Designing an antibody Fv against SsrA-binding protein

The starting design is an antibody Fv that sits across strands and loops of SsrA-binding protein from Mesoplasma florum. All structures and binding outcomes here are computed, not measured.

Target: MGEHVIALNKKAKFNYEILETWEAGIELYGPEIKSIRNHEANIAEAFILIRKKEAFLINANIKKYDYANFVKGIDPLRTRKLLLHKKEINKILKRVMLEKLTIVPLRLYLKGNYAKLEIGLGRGKKIHDKRETIKKRDIERKEMRKYKY

Starting design: VH: DVQLQESGPSLVKPSQTLSLTCSVTGDSITSRSWSWIRKFPGNRLEYMGYVYNKGSIYYNPSLKSRISITRDTSKNQYYLDLNSVTTEDTATYYCANYSGDYWGQGTLVTVSA VL: DIVLTQSPATLSVTPGNSVSLSCRASQSVIGLLHWYQQKSHESPRLLIKAASERMSGIPSRFSGSGSGTDFTLSINSVETEDFGMYFCQQAFESPRTFGGGTKLEIK

Modelled complex:
Amino acid sequence: MGEHVIALNKKAKFNYEILETWEAGIELYGPEIKSIRNHEANIAEAFILIRKKEAFLINANIKKYDYANFVKGIDPLRTRKLLLHKKEINKILKRVMLEKLTIVPLRLYLKGNYAKLEIGLGRGKKIHDKRETIKKRDIERKEMRKYKY
Amino acid sequence: DVQLQESGPSLVKPSQTLSLTCSVTGDSITSRSWSWIRKFPGNRLEYMGYVYNKGSIYYNPSLKSRISITRDTSKNQYYLDLNSVTTEDTATYYCANYSGDYWGQGTLVTVSA
Amino acid sequence: DIVLTQSPATLSVTPGNSVSLSCRASQSVIGLLHWYQQKSHESPRLLIKAASERMSGIPSRFSGSGSGTDFTLSINSVETEDFGMYFCQQAFESPRTFGGGTKLEIK
């Protein structure tokens, strides 16, 4: 429970039904953890790539830490390796392939001295499914009014 | 529905500063990272730099001494200044989000005497 | 900087035929290679993200493959609207770099 949330992927629940989640570590340069502690990170444009049984966080924005001038080459949007057990990566790959799911970043947080990323398997929501939910609610309201009288 | 539009002069004299504006509608510029890209005659594309959603900036090292990228969050605009231009800076300049989903239509800037 | 080499420089094709465009990176970009189309007087259009993910609204005749250093964009049954320039772009490290392009033109 000692989790301190730094950034959320706010659109994840709107776009996906989240079926299962994991906690991943993130390989960082030292200055990057300082920026994360200052809430200077964003994962709204981020996605996850798995290749050769390694997982990578793409387009995660971690602000350059201005105090450390020696870090001229650190790109705030650089590709970062995610730290997951091999059994976790294998499970994710199997479910993605068999169930045609997408792995998405959900939230970035601090757990003690370490930055962690919650990742989730998501099933894409169709616009038809959203319309059907709204339509059923409207029909149910109309039917309930009818029975009152 | 994010839309980008470049604006600025189409002709700049050598040694002057090229200044361009990208106007963004449909999303706040603080929600994404934004970039400047240019296309030279002969179809060579160059990624010039970007502004991070929290305001920090990356410049292509080839341009570092000459380039400045800034933004104005109240106008939802970000800017390119390129100092000490030469005829080799003649190109079509684009603004785009970092992911490459959204591009402006581009503006041709010619550098000549 | 990571250099991307596209081949061929020009590809002439009769509509209805299929083509493959090559992009080779000077070092591994794992799978972070994007494909753009640019027609005359238009902005670049993202077709394929991360080697193989077709963007929304892109026809199924476009597909991408490859990893590491060697990548391919395939267009099955080329249509007249497909003629133009095609660029690959790596997003693995900054500065992001583009290939020199392949011009797809009518035979």

Numbering is sequential along each chain. Binder residues are marked VH or VL, and unmarked residues belong to the target.

VH faces the target's loops: VH Tyr50 hydrogen-bonds to Asp75 and joins VH Tyr98 against Leu77. VL Ile30 and VL Leu32 cover a hydrophobic strand surface formed by Phe47, Leu49, Phe56 and Ile58, while CDR-L3 reaches Asp75 and Thr79. This is the current lead until a design improves on it.

1. Problem: In CDR-H2, VH Gly55 has no steady contact, and VH Ser56 grazes Lys63, Lys64 and Pro76. Can I order VH Gly55Asp + VH Ser56Asn without worrying about losing binding? Solution: Yes, predicted binding improves, and this becomes the current lead. The aspartate forms a salt bridge with Lys63. The asparagine hydrogen-bonds to Asn61 and the Lys64 backbone, and rests against Lys63 and Pro76. Better polar pairing probably helps, though neither replacement can be credited alone.

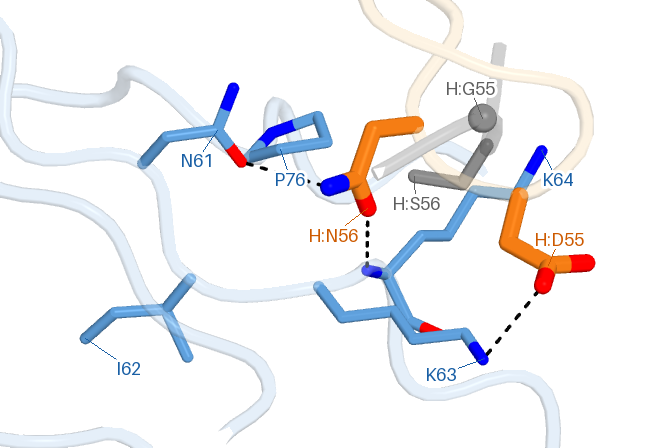
VH Gly55Asp + VH Ser56Asn near Asn61, Lys63, Lys64 and Pro76, with old side chains gray, new ones orange and target residues blue. These views use one predicted model apiece and draw its polar contacts as dashes; the text follows the consensus of the predictions, so the two can differ.

2. Problem: VH Ser33 in CDR-H1 makes a backbone hydrogen bond to Glu45, and VL Phe92 in CDR-L3 makes one to Thr79 while lying against it. I'm planning VH Ser33Arg + VL Phe92Ile; what happens to binding? Solution: Predicted binding falls sharply. Isoleucine keeps the Thr79 contacts and arginine forms a salt bridge with Glu45, but the pose shifts, and VH Arg32 and VH Tyr52 lose contacts. The arginine may be too bulky, although its effect is not isolated.

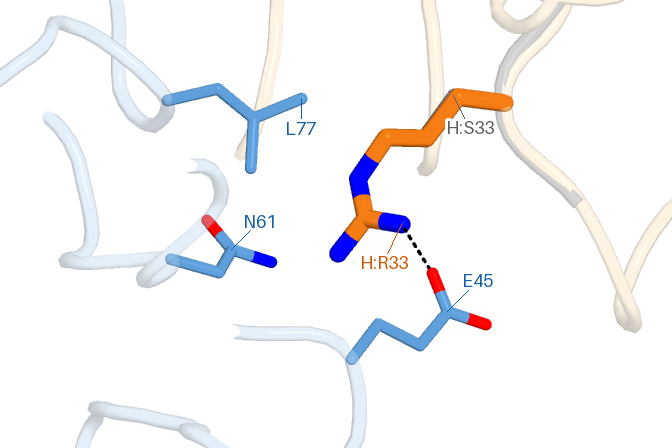
VH Ser33Arg near Glu45, Asn61 and Leu77, with the old binder overlaid on the new pose.

3. Problem: VL Glu53 in CDR-L2 has no steady partner, while VL Phe92 meets Thr79. Is binding preserved, improved or reduced following VL Glu53Gln + VL Phe92Leu? Solution: Preserved, in the model, so the current lead stays. Glutamine brushes Phe47 and Ile48, and leucine lies against Thr79 without the backbone hydrogen bond. Neither that bond nor the aromatic ring appears essential.

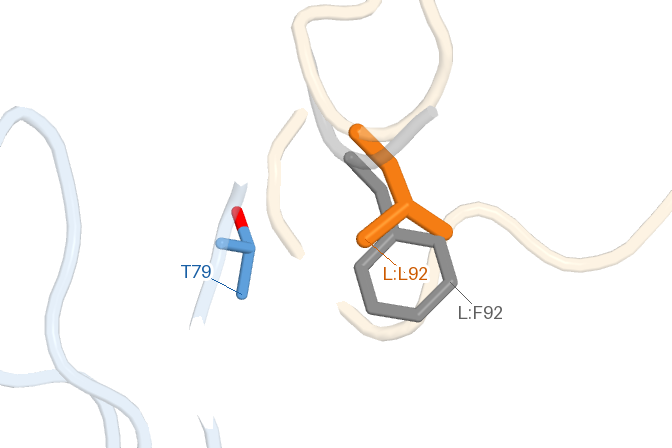
VL Phe92Leu beside Thr79.

4. Problem: VL Ala91 in CDR-L3 only just reaches Thr79. Suppose someone swaps in VL Ala91Asp; is that an upgrade? Solution: No, a predicted downgrade. Aspartate skims Ile58, Asn59 and Thr79, and VL Phe92 loses its backbone hydrogen bond. The likely cost is drawing a charge away from water without giving it a partner.

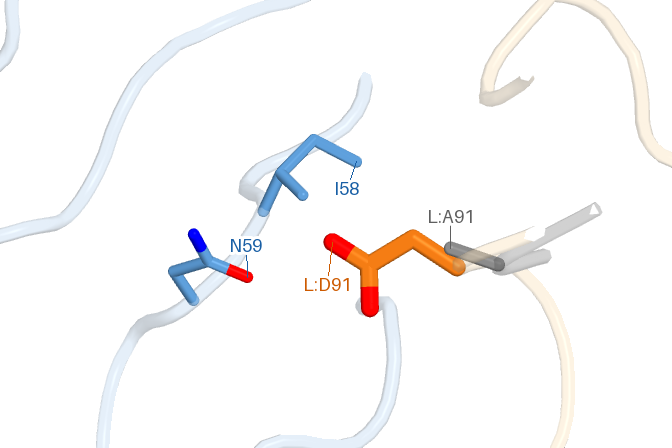
VL Ala91Asp near Ile58 and Asn59.

5. Problem: VH Ser33 bonds to Glu45 through its backbone, and VH Tyr58 in CDR-H2 leans on Asp75. Is VH Ser33Thr + VH Tyr58Trp something I'd regret ordering? Solution: Not really; predicted binding is about the same, and the pair is not kept. Threonine hydrogen-bonds to Glu45 and tryptophan covers Asp75, so each seems to do its predecessor's job.

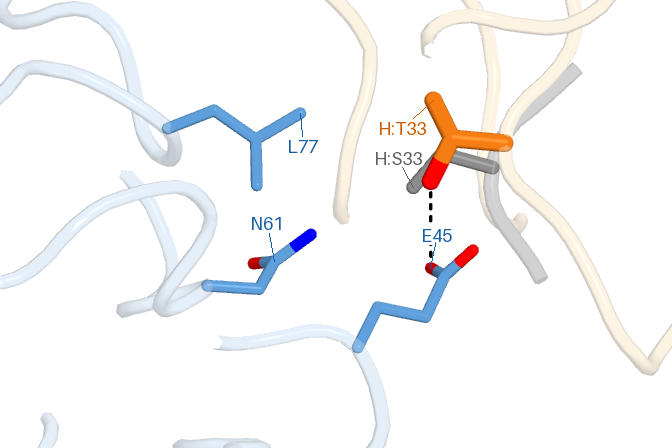
VH Ser33Thr near Glu45, Asn61 and Leu77.

6. Problem: VH Tyr50 in CDR-H2 packs against Asp75 and Leu77, hydrogen-bonding to the former and to the latter's backbone. Can I order VH Tyr50Leu without losing binding? Solution: No, binding is expected to drop. Leucine keeps only the Leu77 packing, and VH Tyr58 loses Asp75. Hydrophobic contact alone apparently cannot replace the ring and its hydroxyl.

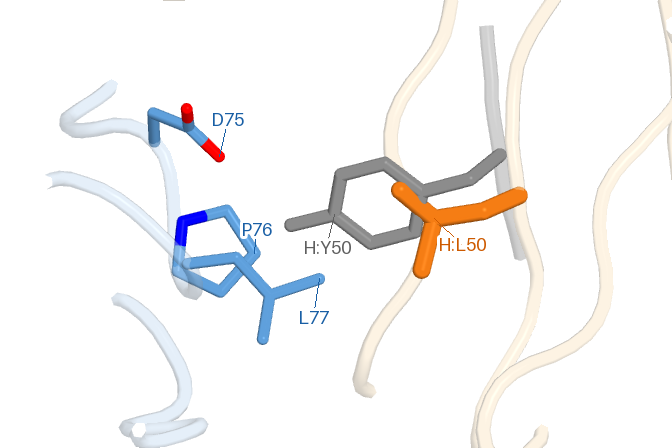
VH Tyr50Leu beside Asp75, Pro76 and Leu77.

7. Problem: VL Ala91 lightly touches Thr79. If I introduce VL Ala91Pro, what happens to binding? Solution: Modelled binding stays put, as does the current lead. Proline touches Thr79 just as lightly. Together with the aspartate result, this suggests that the position accepts compact, uncharged residues.

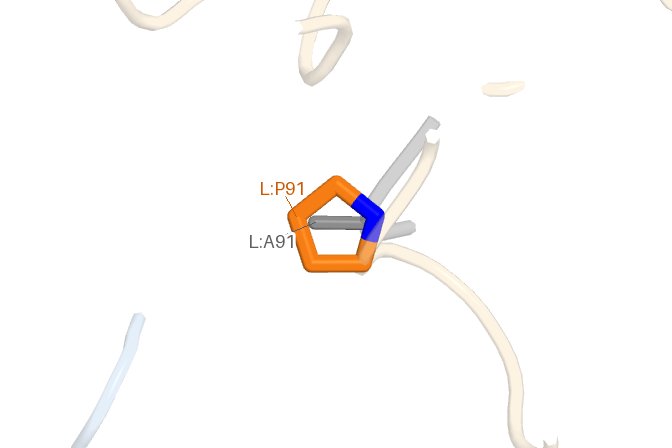
VL Ala91Pro, with no target residue close enough to draw.

8. Problem: VH Ser31 in CDR-H1 grazes Glu45, and VL Ser94 in CDR-L3 packs against and hydrogen-bonds to Asp75. Is binding preserved, improved or reduced following VH Ser31Asn + VL Ser94His? Solution: Reduced, by prediction. Asparagine brushes Asn42 and Ala44, and histidine keeps the Asp75 contacts. However, VH Tyr50 loses its Asp75 packing and its bond to Leu77. The larger histidine may disturb that arrangement, but either replacement could be responsible.

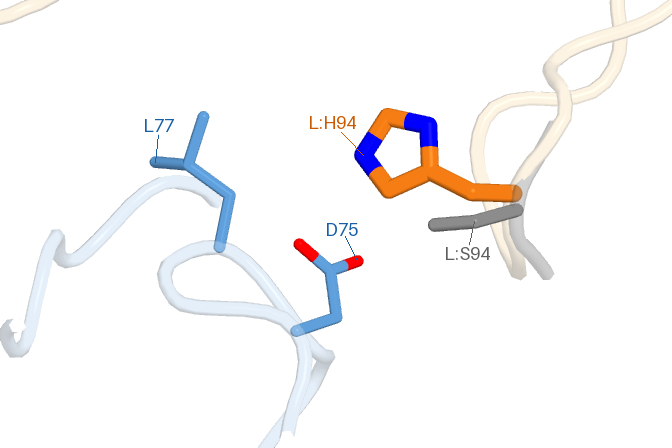
VL Ser94His near Asp75 and Leu77, with the old binder overlaid on the new pose.

9. Problem: VH Tyr98 in CDR-H3 rests on Asn59 and Leu77, and VL Ile30 in CDR-L1 on Leu49 and Phe56. Would VH Tyr98Phe + VL Ile30Val be an upgrade? Solution: No, a computed downgrade. Phenylalanine keeps both partners, while valine trades Leu49 for Arg51. Reduced hydrophobic coverage could explain the loss, as could the missing hydroxyl.

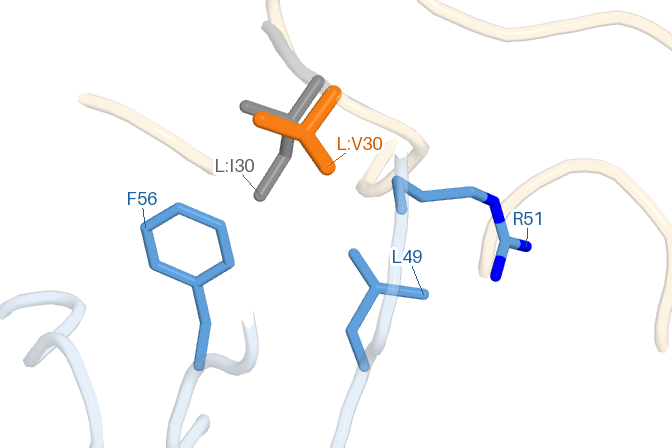
VL Ile30Val near Leu49, Arg51 and Phe56.

10. Problem: VH Asp55 lies against Lys63 in a salt bridge. Would I regret ordering VH Asp55Glu? Solution: Not really; predicted binding is essentially unchanged, and aspartate stays. Glutamate makes the same contacts, probably because the flexible lysine accommodates either length.

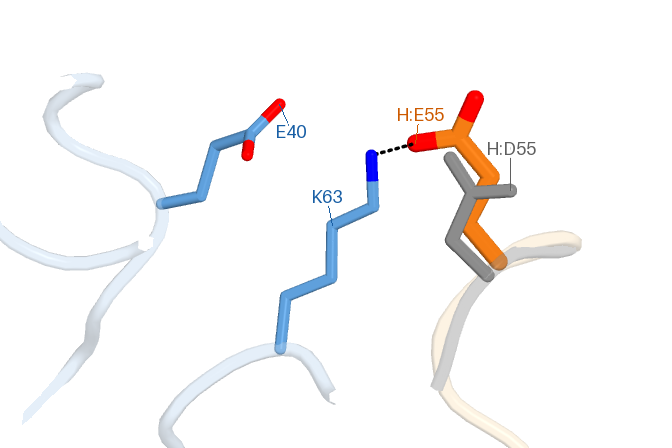
VH Asp55Glu near Glu40 and Lys63.

11. Problem: VH Tyr52 in CDR-H2 hydrogen-bonds to Asn42 and packs against Asn61. Can I order VH Tyr52Phe without worrying about binding? Solution: Yes, binding is predicted to improve, and this becomes the current lead. Phenylalanine gives up the hydrogen bond and only brushes both asparagines, so the contacts do not explain the gain. Perhaps stripping water from the hydroxyl costs more than its bond repays.

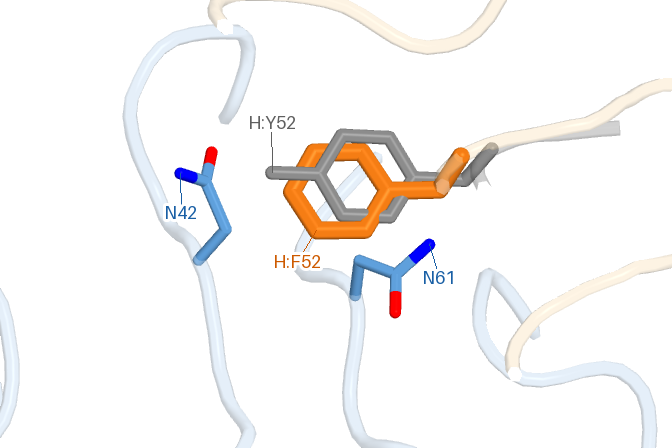
VH Tyr52Phe beside Asn42 and Asn61.

12. Problem: In the current lead, VH Ser33 just touches Glu45, Asn61 and Leu77. I'm planning VH Ser33Ile; what happens to binding? Solution: Predicted binding decreases greatly. Isoleucine packs against Leu77, but neighboring VH Arg32 loses its packing with Glu45. Since the threonine design holds steady and the arginine design fares badly, this spot probably needs a small polar residue.

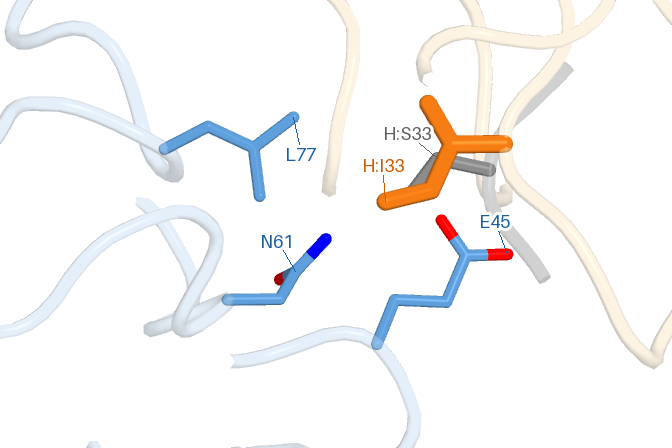
VH Ser33Ile near Glu45, Asn61 and Leu77.

13. Problem: VH Phe52 makes light contact with Asn42 and Asn61. Is binding preserved, improved or reduced following VH Phe52Leu? Solution: Reduced, in the model. Leucine packs against Asn61, but the pose shifts. A flat aromatic ring may seat the loop in a way that a branched side chain cannot.

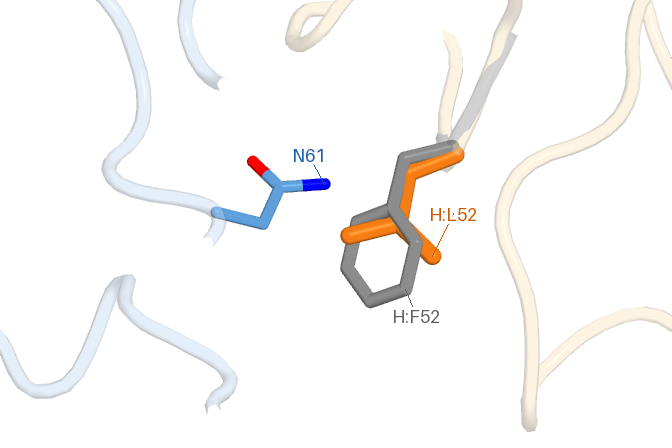
VH Phe52Leu beside Asn61, with the old binder overlaid on the new pose.

14. Problem: VH Tyr50 still holds Asp75 and Leu77 through packing and hydrogen bonds. Suppose someone swaps in VH Tyr50Ser; is that an upgrade? Solution: No, a predicted downgrade. Serine scarcely reaches Leu77, and VH Asp55 now lies near the like-charged Glu40. A hydroxyl on so short a side chain presumably cannot span the gap.

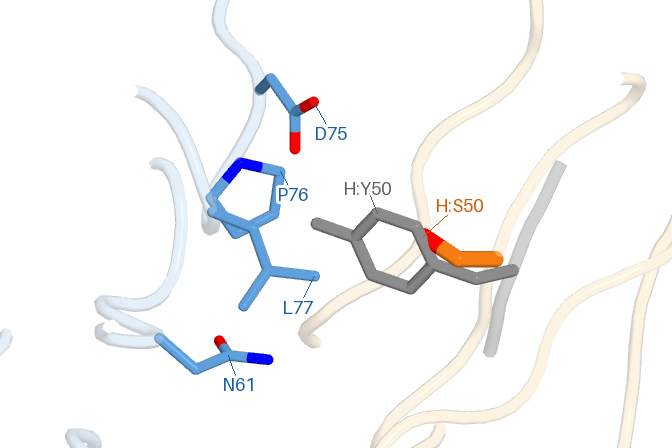
VH Tyr50Ser near Asn61, Asp75, Pro76 and Leu77.

15. Problem: VH Tyr50 bonds to Asp75 and Leu77, and VH Asp55 pairs with Lys63. Is VH Tyr50Val + VH Asp55Glu something I'd regret ordering? Solution: Probably; predicted binding gets worse. The pose shifts, valine only grazes Leu77, and glutamate sits near Glu40 without the Lys63 salt bridge. Because VH Asp55Glu alone is neutral in design 10, losing the tyrosine is the likelier cause.

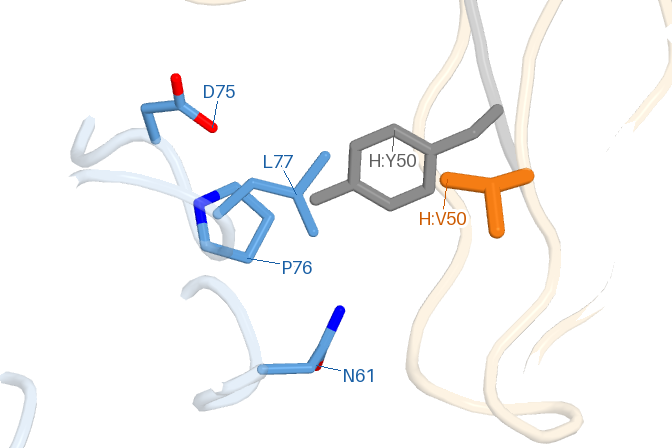
VH Tyr50Val near Asn61, Asp75, Pro76 and Leu77.

16. Problem: VH Ile57 in CDR-H2 skims Lys64 and Pro76. Can I order VH Ile57Asn without losing binding? Solution: Yes, binding is expected to improve, and the replacement is kept. The asparagine's backbone hydrogen-bonds to Lys64, and VH Asn56 takes over packing against Lys63 from VH Asp55. As the new bond uses the backbone, the side chain may help indirectly, through loop shape.

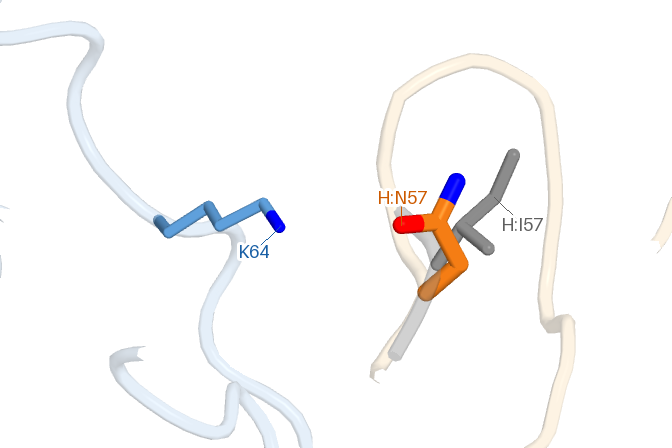
VH Ile57Asn beside Lys64.

The best design is design 16, carrying VH Tyr52Phe + VH Gly55Asp + VH Ser56Asn + VH Ile57Asn, all in CDR-H2. Its predicted binding is far better than the starting design's, and its interface is modelled with confidence.

Final design: VH: DVQLQESGPSLVKPSQTLSLTCSVTGDSITSRSWSWIRKFPGNRLEYMGYVFNKDNNYYNPSLKSRISITRDTSKNQYYLDLNSVTTEDTATYYCANYSGDYWGQGTLVTVSA VL: DIVLTQSPATLSVTPGNSVSLSCRASQSVIGLLHWYQQKSHESPRLLIKAASERMSGIPSRFSGSGSGTDFTLSINSVETEDFGMYFCQQAFESPRTFGGGTKLEIK

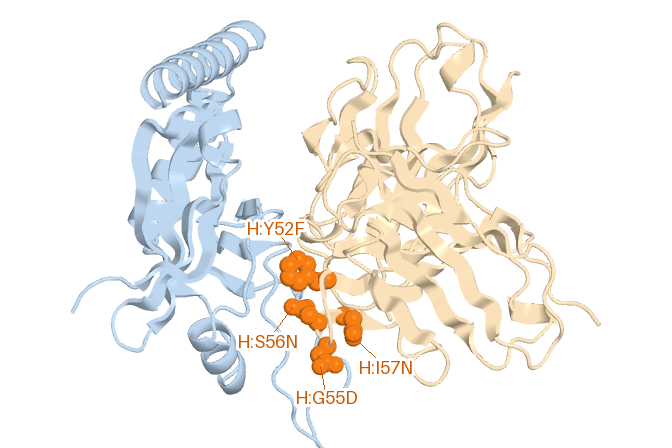
The final complex, with the target pale blue, the binder pale orange and side chains that differ from the start as orange spheres.

Against this target, the predictions favor tyrosine at VH 50 to engage Asp75 and Leu77, supported by VH Tyr98, VL Ser94 and an aromatic residue at VH 58. They favor phenylalanine at VH 52 and a polar Asp-Asn-Asn stretch at VH 55 to 57 facing Asn61, Lys63 and Lys64, although the Lys63 salt bridge is not a steady feature of the final model. On the strands, they support keeping the hydrophobic cover of VL Ile30 and the unvaried VL Leu32, with phenylalanine or leucine at VL 92 against nearby Thr79.

They disfavor shorter, nonaromatic side chains at VH 50, leucine at VH 52, residues bulkier than threonine at VH 33, and an unpaired negative charge at VL 91.